# Design review: a minibinder for a tRNA_anti-like protein

The target is tRNA_anti-like from a Saprospiraceae bacterium, possibly a single domain of that protein.

Target sequence: MKKILTFGLLIALLAGIYGYFQWNKPHKDTSKISADVVLDANDLLHAFESDESKANTQYLDKVIKVNGIIKQVENNESGKITLILATDGEMSSITCNFEPPAAKGLTQLRQGQQISIKGLCSGALMDDLMGNTVVLDRCSLAQK

Starting binder sequence: SVRELIEVLERLMRELSRRPRFRWIARKLERLIRIFKEAGLASEEAYEKLRRALERVVRFVYRR

This is the structural model for those sequences.
């Protein structure tokens, strides 16, 4: 009977589906990854404001360490945290996304605190009306 | 038209607000929409500014 072959195909399919979900799990944070570049929040923003194409060449998809002052701490569902770093412009900022476990304990951070953040630069949203924002993802706290 | 662009931006804002990673964009869009609605802006300049904002958000969100 062909039922043995059907069970074998089902097992192979289930193993493939399981492997697919394991492969697509969220990426680990940057805590154990060395930063390619270290700079101040204002310097990072100004690089994108000066020449977005050049800044993308220098920073996009790289793990960078950014020093700055917290403008806002945002608590999100599932333990995710967004830190917004202040920059010189009123409408500009660095947005830093943290996921567990790297987000653990960050709810105690406050506006005005000096901080170092390591994260993957995902690019920037540059607009005259919405302001200029550089985005770091999979962030972790960095050592000084 | 400006009204039609605002409707598109409102839909995009609602979609992005459901995702923590993009929620900050939704807040910026809400502020932008409110400014243009309250000022009653309908000029060609207003249209182009809103169209560019939409394009930049879409490019950023779907870049990858």
């Amino acid at each position: 009977m062909k039922k043995i072959l059907t069970f074998g195909l089902l097992i192979a399919l289930l193993a493939g589906i399981y492997g697919y979900f394991q492969w697509n799990k969220p990426h680990k944070d940057t805590s154990k990854i060395s930063a390619d570049v270290v700079l101040d929040a204002n310097d990072l923003l100004h690089a994108f404001e000066s020449d977005e194409s050049k800044a993308n060449t220098q920073y996009l998809d790289k793990v960078i360490k950014v020093n700055g002052i917290i403008k806002q701490v945002e608590n999100n569902e599932s333990g995710k945290i967004t830190l917004i770093l202040a920059t010189d412009g009123e409408m500009s900022s660095i947005t830093c996304n943290f996921e567990p476990p790297a987000a653990k304990g960050l709810t105690q951070l406050r506006q005005g605190q000096q901080i170092s953040i390591k994260g993957l630069c995902s690019g920037a949203l540059m607009d005259d009306l919405m302001g200029n924002t550089v985005v770091l993802d999979r962030c972790s706290l960095a050592q000084k | 038209s400006v009204r039609e662009l605002i409707e598109v931006l409102e839909r995009l804002m609602r979609e992005l607000s459901r995702r923590p990673r993009f929620r900050w964009i939704a807040r910026k869009l809400e502020r932008l929409i409110r400014i243009f609605k309250e000022a009653g802006l309908a000029s060609e300049e207003a249209y182009e500014k809103l169209r560019r904002a939409l394009e930049r958000v879409v490019r950023f969100v779907y870049r990858r």

All structures and outcomes here are computed predictions about the interface, and none has been tested by experiment.

## Trial 1: Ala53Ser

The Ala53Ser swap, in the binder's third helix, outperforms the starting design in silico. Alanine only grazes target Asp127 and Met130, whereas serine hydrogen-bonds to Asp127. A small hydroxyl probably suits this carboxylate because it supplies a partner with little added bulk, though the binder also moves on the target. This variant becomes the current lead.

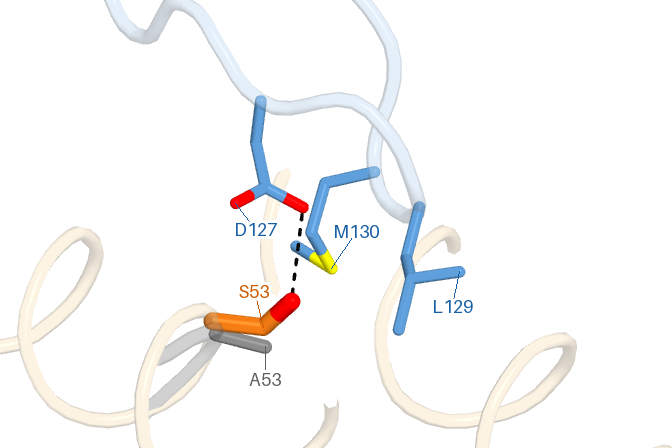
Ala53Ser near target Asp127, Leu129 and Met130, with the old binder overlaid on the new pose, the old side chain gray, the new one orange and target residues blue. These views use one predicted model apiece and draw its polar contacts as dashes; a bond that most other predictions lack is treated as absent in the text.

## Trial 2: Arg21Gly

With Arg21Gly in helix 2, the binder underperforms the current lead in silico. Arginine forms a salt bridge with target Asp137, while glycine only brushes target Asn76, Thr82 and Asn97. Binder Arg23 also loses its hydrogen bond to target Asn76. The missing charge pair is a likely cause, and glycine may loosen the helix too.

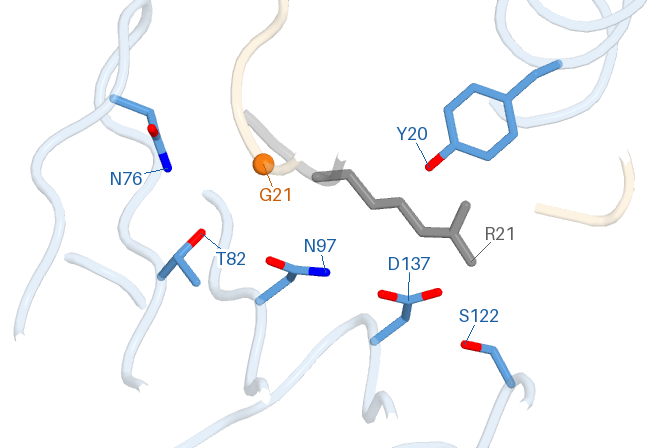
Arg21Gly with target residues including Asn76, Thr82, Asn97 and Asp137.

## Trial 3: Arg52Asn

Arg52Asn, in helix 3, is computed to be about level with the current lead and is not kept. Either side chain makes only glancing contact with target Asp127. As the binder repositions, its Leu32 meets target Met130, and its Arg56 trades a salt bridge with target Asp127 for a hydrogen bond to the backbone of target Met126. These changes may offset each other.

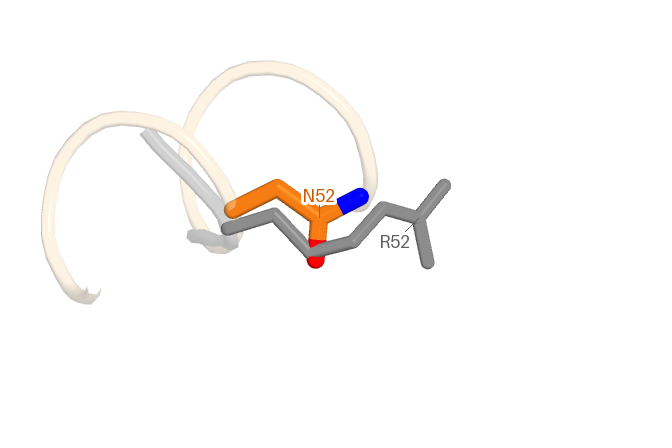
Arg52Asn, with no target residue near enough to be drawn.

## Trial 4: Pro20Gln

In silico, the helix 2 swap Pro20Gln underperforms the current lead. Proline rests against target Asn76, Glu77 and Lys80. Glutamine keeps Asn76 and Lys80 but lets go of Glu77, and the salt bridge from binder Arg23 to that glutamate disappears. The rigid ring may hold this end of the helix where Arg23 can reach its partner.

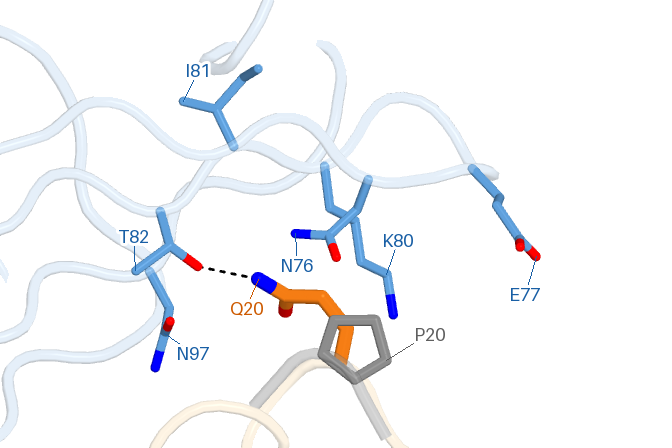
Pro20Gln among target residues including Asn76, Glu77 and Lys80.

## Trial 5: Val57Ala and Phe60Tyr

Made together in helix 3, Val57Ala and Phe60Tyr underperform the current lead in silico. Binder position 57 only skims target Leu125 and Met130, before and after. The ring at position 60 stays on target Ala124 and Val135 but exchanges Leu125 for Gly123. Poorer coverage of this hydrophobic patch could explain the result, but neither swap is tested alone.

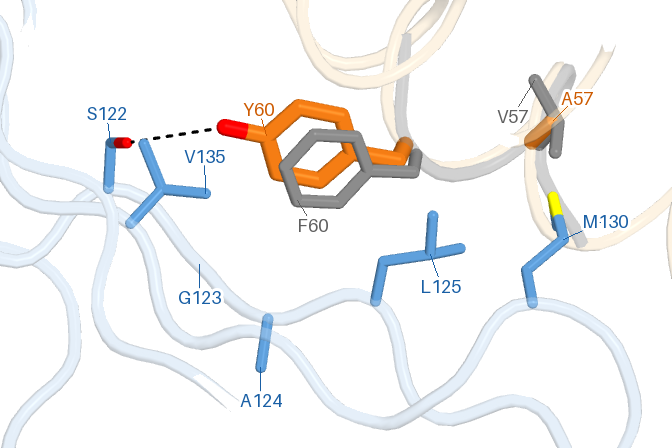
Val57Ala and Phe60Tyr with target residues including Gly123, Ala124, Leu125, Met130 and Val135.

## Trial 6: Tyr62Gly

The helix 3 swap Tyr62Gly roughly ties the current lead in silico and is set aside. Tyrosine has a faint contact with target Leu14, and glycine has no consistent partner. The binder settles differently, with its Arg64 gaining a hydrogen bond to target Ser122. The tyrosine ring seems to contribute little to the interface.

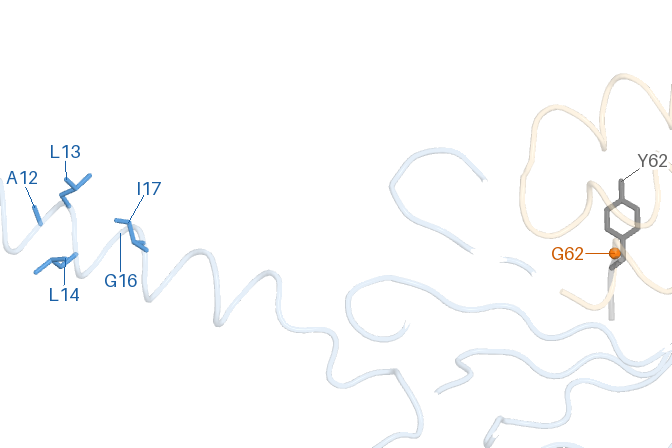
Tyr62Gly with target residues including Leu13, Leu14 and Ile17.

## Trial 7: Leu32Val and Arg56Asn

Combining Leu32Val in helix 2 with Arg56Asn in helix 3 gives a design that outperforms the current lead in silico. Valine lies against target Leu129, as leucine does. At position 56, arginine's packing and salt bridge with target Asp127 give way to hydrogen bonds with Asp127 and the backbone of target Met126. Binder Ile25 also gains contact with target Leu125.

A short amide may fit this stretch of the target better than a long, flexible cation, but the credit cannot be divided between the swaps. Both join Ser53 in the current lead.

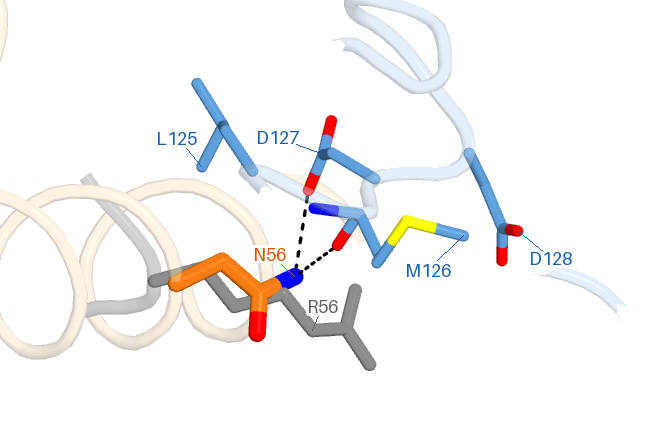
Arg56Asn beside target Leu125, Met126, Asp127 and Asp128.

## Trial 8: Lys49Arg

Lys49Arg, in helix 3, leaves predicted performance about unchanged, so the current lead keeps lysine. Both side chains lean on target Leu129, and arginine adds a salt bridge to target Asp128 as the binder's placement changes. The contacts do not explain why this extra charge pair brings no gain.

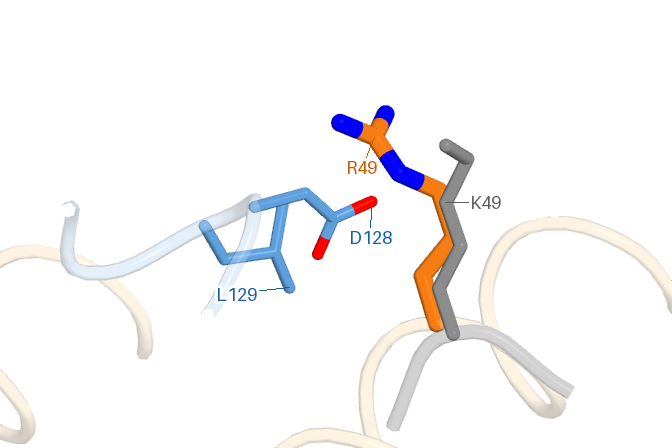
Lys49Arg next to target Asp128 and Leu129.

## Trial 9: Asn56Tyr

Asn56Tyr, in helix 3, underperforms the current lead by a wide margin in silico. Asparagine hydrogen-bonds to target Asp127 and the backbone of target Met126. The tyrosine variant cannot be placed reliably on the target, so its contacts are unknown. The ring plausibly cannot reproduce the amide's bonding geometry and may crowd the site.

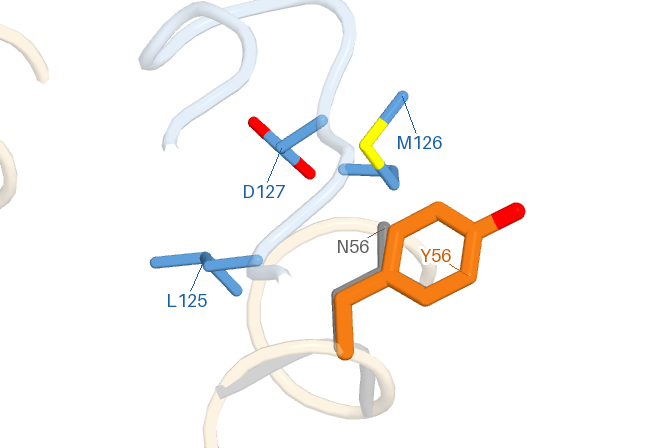
Asn56Tyr, with the variant overlaid on the earlier design's pose, near target Leu125, Met126 and Asp127.

## Trial 10: Leu29Met

A binder carrying Leu29Met in helix 2 is on a par with the current lead in silico. Leucine sits against target Met130, which methionine only grazes, but binder Val32 picks up contact with that same residue. The neighbor may be making up for the lost packing. The swap is not carried forward.

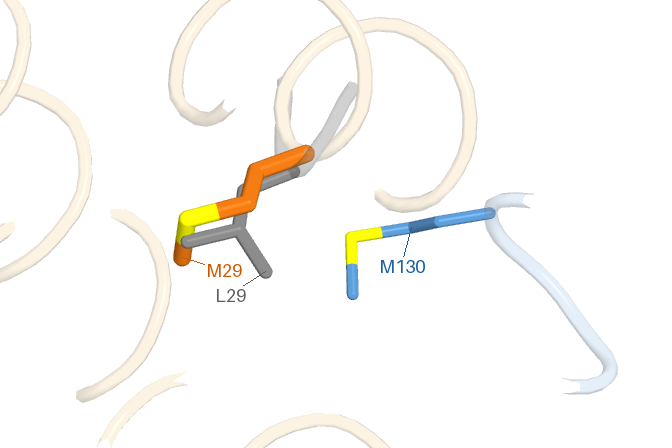
Leu29Met beside target Met130.

## Trial 11: Arg23Tyr

The Arg23Tyr variant, altered in helix 2, underperforms the current lead in silico. Arginine offers a hydrogen bond to target Asn76 and a salt bridge to target Glu77. Tyrosine finds no lasting partner, and binder Pro20 also loses touch with Glu77. Together with trial 4, this suggests that binder Pro20 and Arg23 support each other at this polar patch.

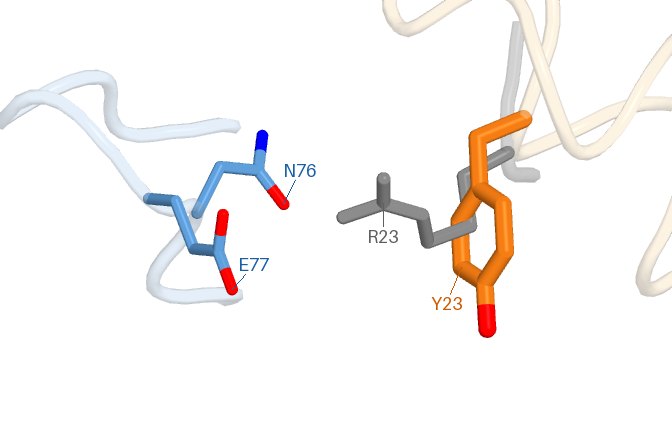
Arg23Tyr with target Asn76 and Glu77.

## Trial 12: Arg21Glu and Lys49Pro

Arg21Glu in helix 2 and Lys49Pro in helix 3 jointly underperform the current lead in silico. Glutamate gives up arginine's packing and salt bridge with target Asp137 and makes no stable contact. Proline retains lysine's contact with target Leu129. Elsewhere, binder Val32 gains target Met130, while binder Pro20 loses target Lys80. Charge repulsion from the aspartate and a proline-strained helix are both plausible causes, and this trial cannot separate them.

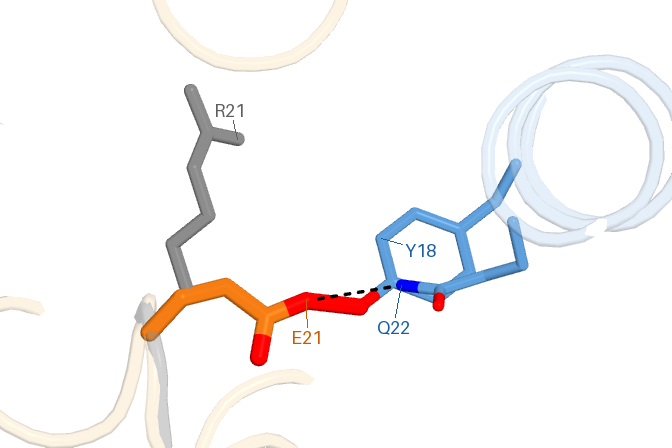
Arg21Glu, with the old binder superimposed on the new pose and target Tyr18 and Gln22 shown.

## Trial 13: Arg18Lys and Ser53Val

Pairing Arg18Lys in helix 1 with Ser53Val in helix 3 yields a binder that underperforms the current lead in silico. Position 18 has only marginal contact with target Glu77 either way. Valine replaces serine's hydrogen bond to target Asp127 with packing against target Leu129 and Met130, which binder Lys49 and Val57 respectively lose. The branched side chain may displace its neighbors while leaving the aspartate less well paired, although an effect of Arg18Lys cannot be excluded.

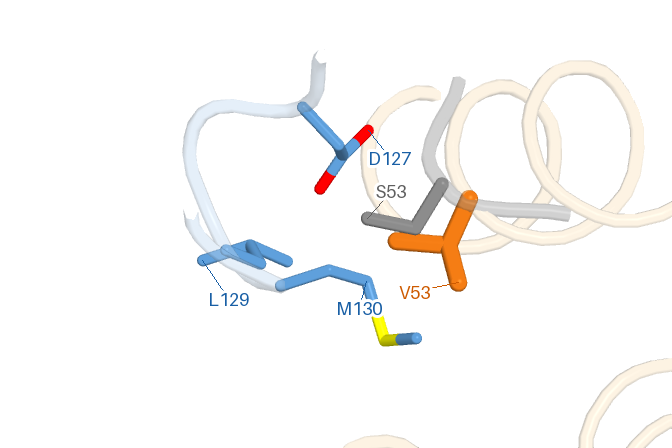
Ser53Val amid target Asp127, Leu129 and Met130.

## Trial 14: Val32Pro

Compared in silico with the current lead, the helix 2 swap Val32Pro underperforms. Both residues nestle against target Leu129, so the contacts do not account for the difference. Proline lacks the backbone hydrogen-bond donor that a helix uses, and it may distort a segment carrying much of the interface.

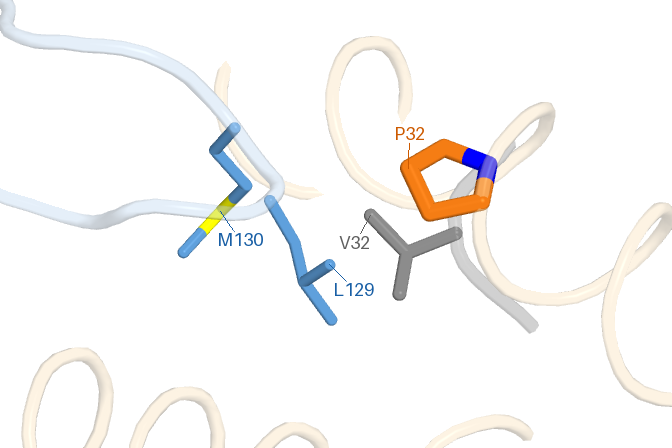
Val32Pro alongside target Leu129 and Met130.

## Trial 15: Val57Phe

Val57Phe, in helix 3, heavily underperforms the current lead in silico. Valine fits against target Leu125 and Met130, whereas phenylalanine meets target Leu13 and Ile17 in an altered pose. Binder Leu29 loses target Met130, binder Lys49 loses target Leu129, and binder Asn56 loses its bond to the backbone of target Met126.

New contacts from binder Glu4, Val8 and Val32 to target Lys3, Leu10 and Met130, respectively, do not compensate. The ring is probably too large for the space that valine occupies.

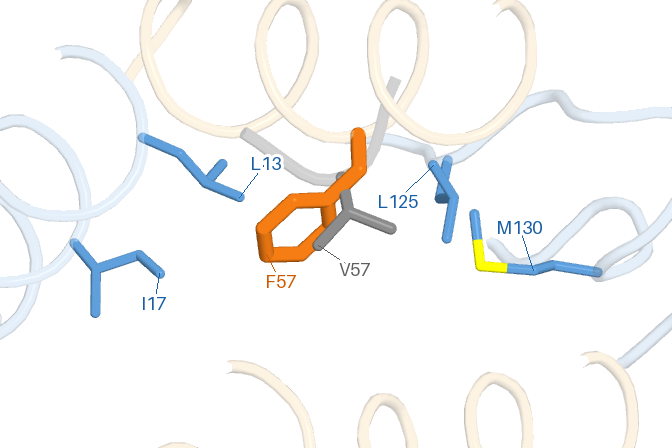
Val57Phe, with the old binder overlaid on the new pose, among target Leu13, Ile17, Leu125 and Met130.

## Trial 16: Arg21Gln

With the helix 2 swap Arg21Gln, the design underperforms the current lead in silico. Arginine's packing and salt bridge with target Asp137 vanish, glutamine makes no persistent contact, and binder Pro20 loses target Lys80. Glycine, glutamate and glutamine all forfeit the same salt bridge, which suggests that this position needs positive charge and reach, with polarity alone falling short.

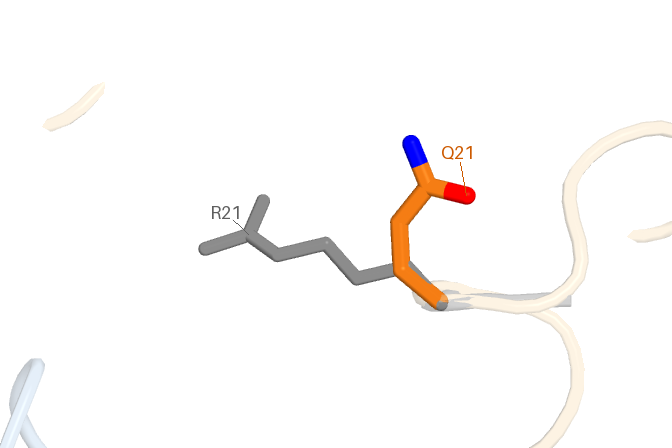
Arg21Gln, with the old binder superimposed on the new pose and no target residue close enough to show.

## Trial 17: Arg64Gln

Arg64Gln, in the loop at the binder's C terminus, outperforms the current lead in silico. Arginine only brushes target Ser122, while glutamine hydrogen-bonds to that residue's backbone. The shorter, neutral amide may be better placed to pair with the main chain of this strand. The swap is kept.

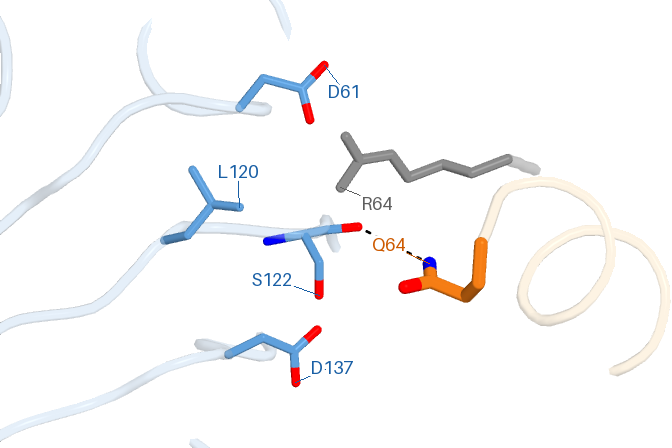
Arg64Gln with target Asp61, Leu120, Ser122 and Asp137.

## The final design

The best design overall carries Leu32Val, Ala53Ser, Arg56Asn and Arg64Gln. It far outperforms the starting binder in silico, and its interface is predicted with confidence.

Final binder sequence: SVRELIEVLERLMRELSRRPRFRWIARKLERVIRIFKEAGLASEEAYEKLRRSLENVVRFVYRQ

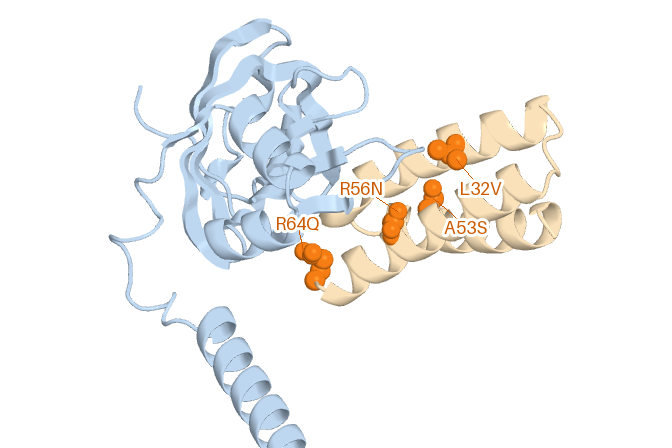
The whole final complex, with the target pale blue, the binder pale orange and side chains that differ from the start as orange spheres.

## What this target wants from a binder

The predictions favor a hydrophobic face on helices 2 and 3 that covers target Leu125, Leu129, Met130 and Val135. Binder Trp24, Ile25, Leu29, Val32, Phe36, Val57 and Phe60 supply it, with Lys28 and Lys49 adding packing. Position 29 accepts leucine or methionine, and position 49 lysine or arginine, while position 57 appears to need something compact like valine. The roles of binder Trp24, Ile25, Lys28 and Phe36 rest on modelled contacts alone, since no trial changes them.

Near target Asp127 and the backbone of target Met126 and Ser122, the predictions favor neutral hydrogen-bonding side chains: binder Ser53, Asn56 and Gln64. Single swaps support Ser53 and Gln64, whereas Asn56 arrives together with Val32.

They also favor keeping binder Arg21 opposite target Asp137 and binder Arg23 opposite target Glu77, with binder Pro20 alongside. Binder Arg27 pairs similarly with target Glu74 but is untested. An added salt bridge need not help, as the one to target Asp128 shows.

The predictions argue most strongly against aromatic bulk at binder positions 56 and 57. They also disfavor removing the arginine at 21 or 23 and placing proline within the helix at 32.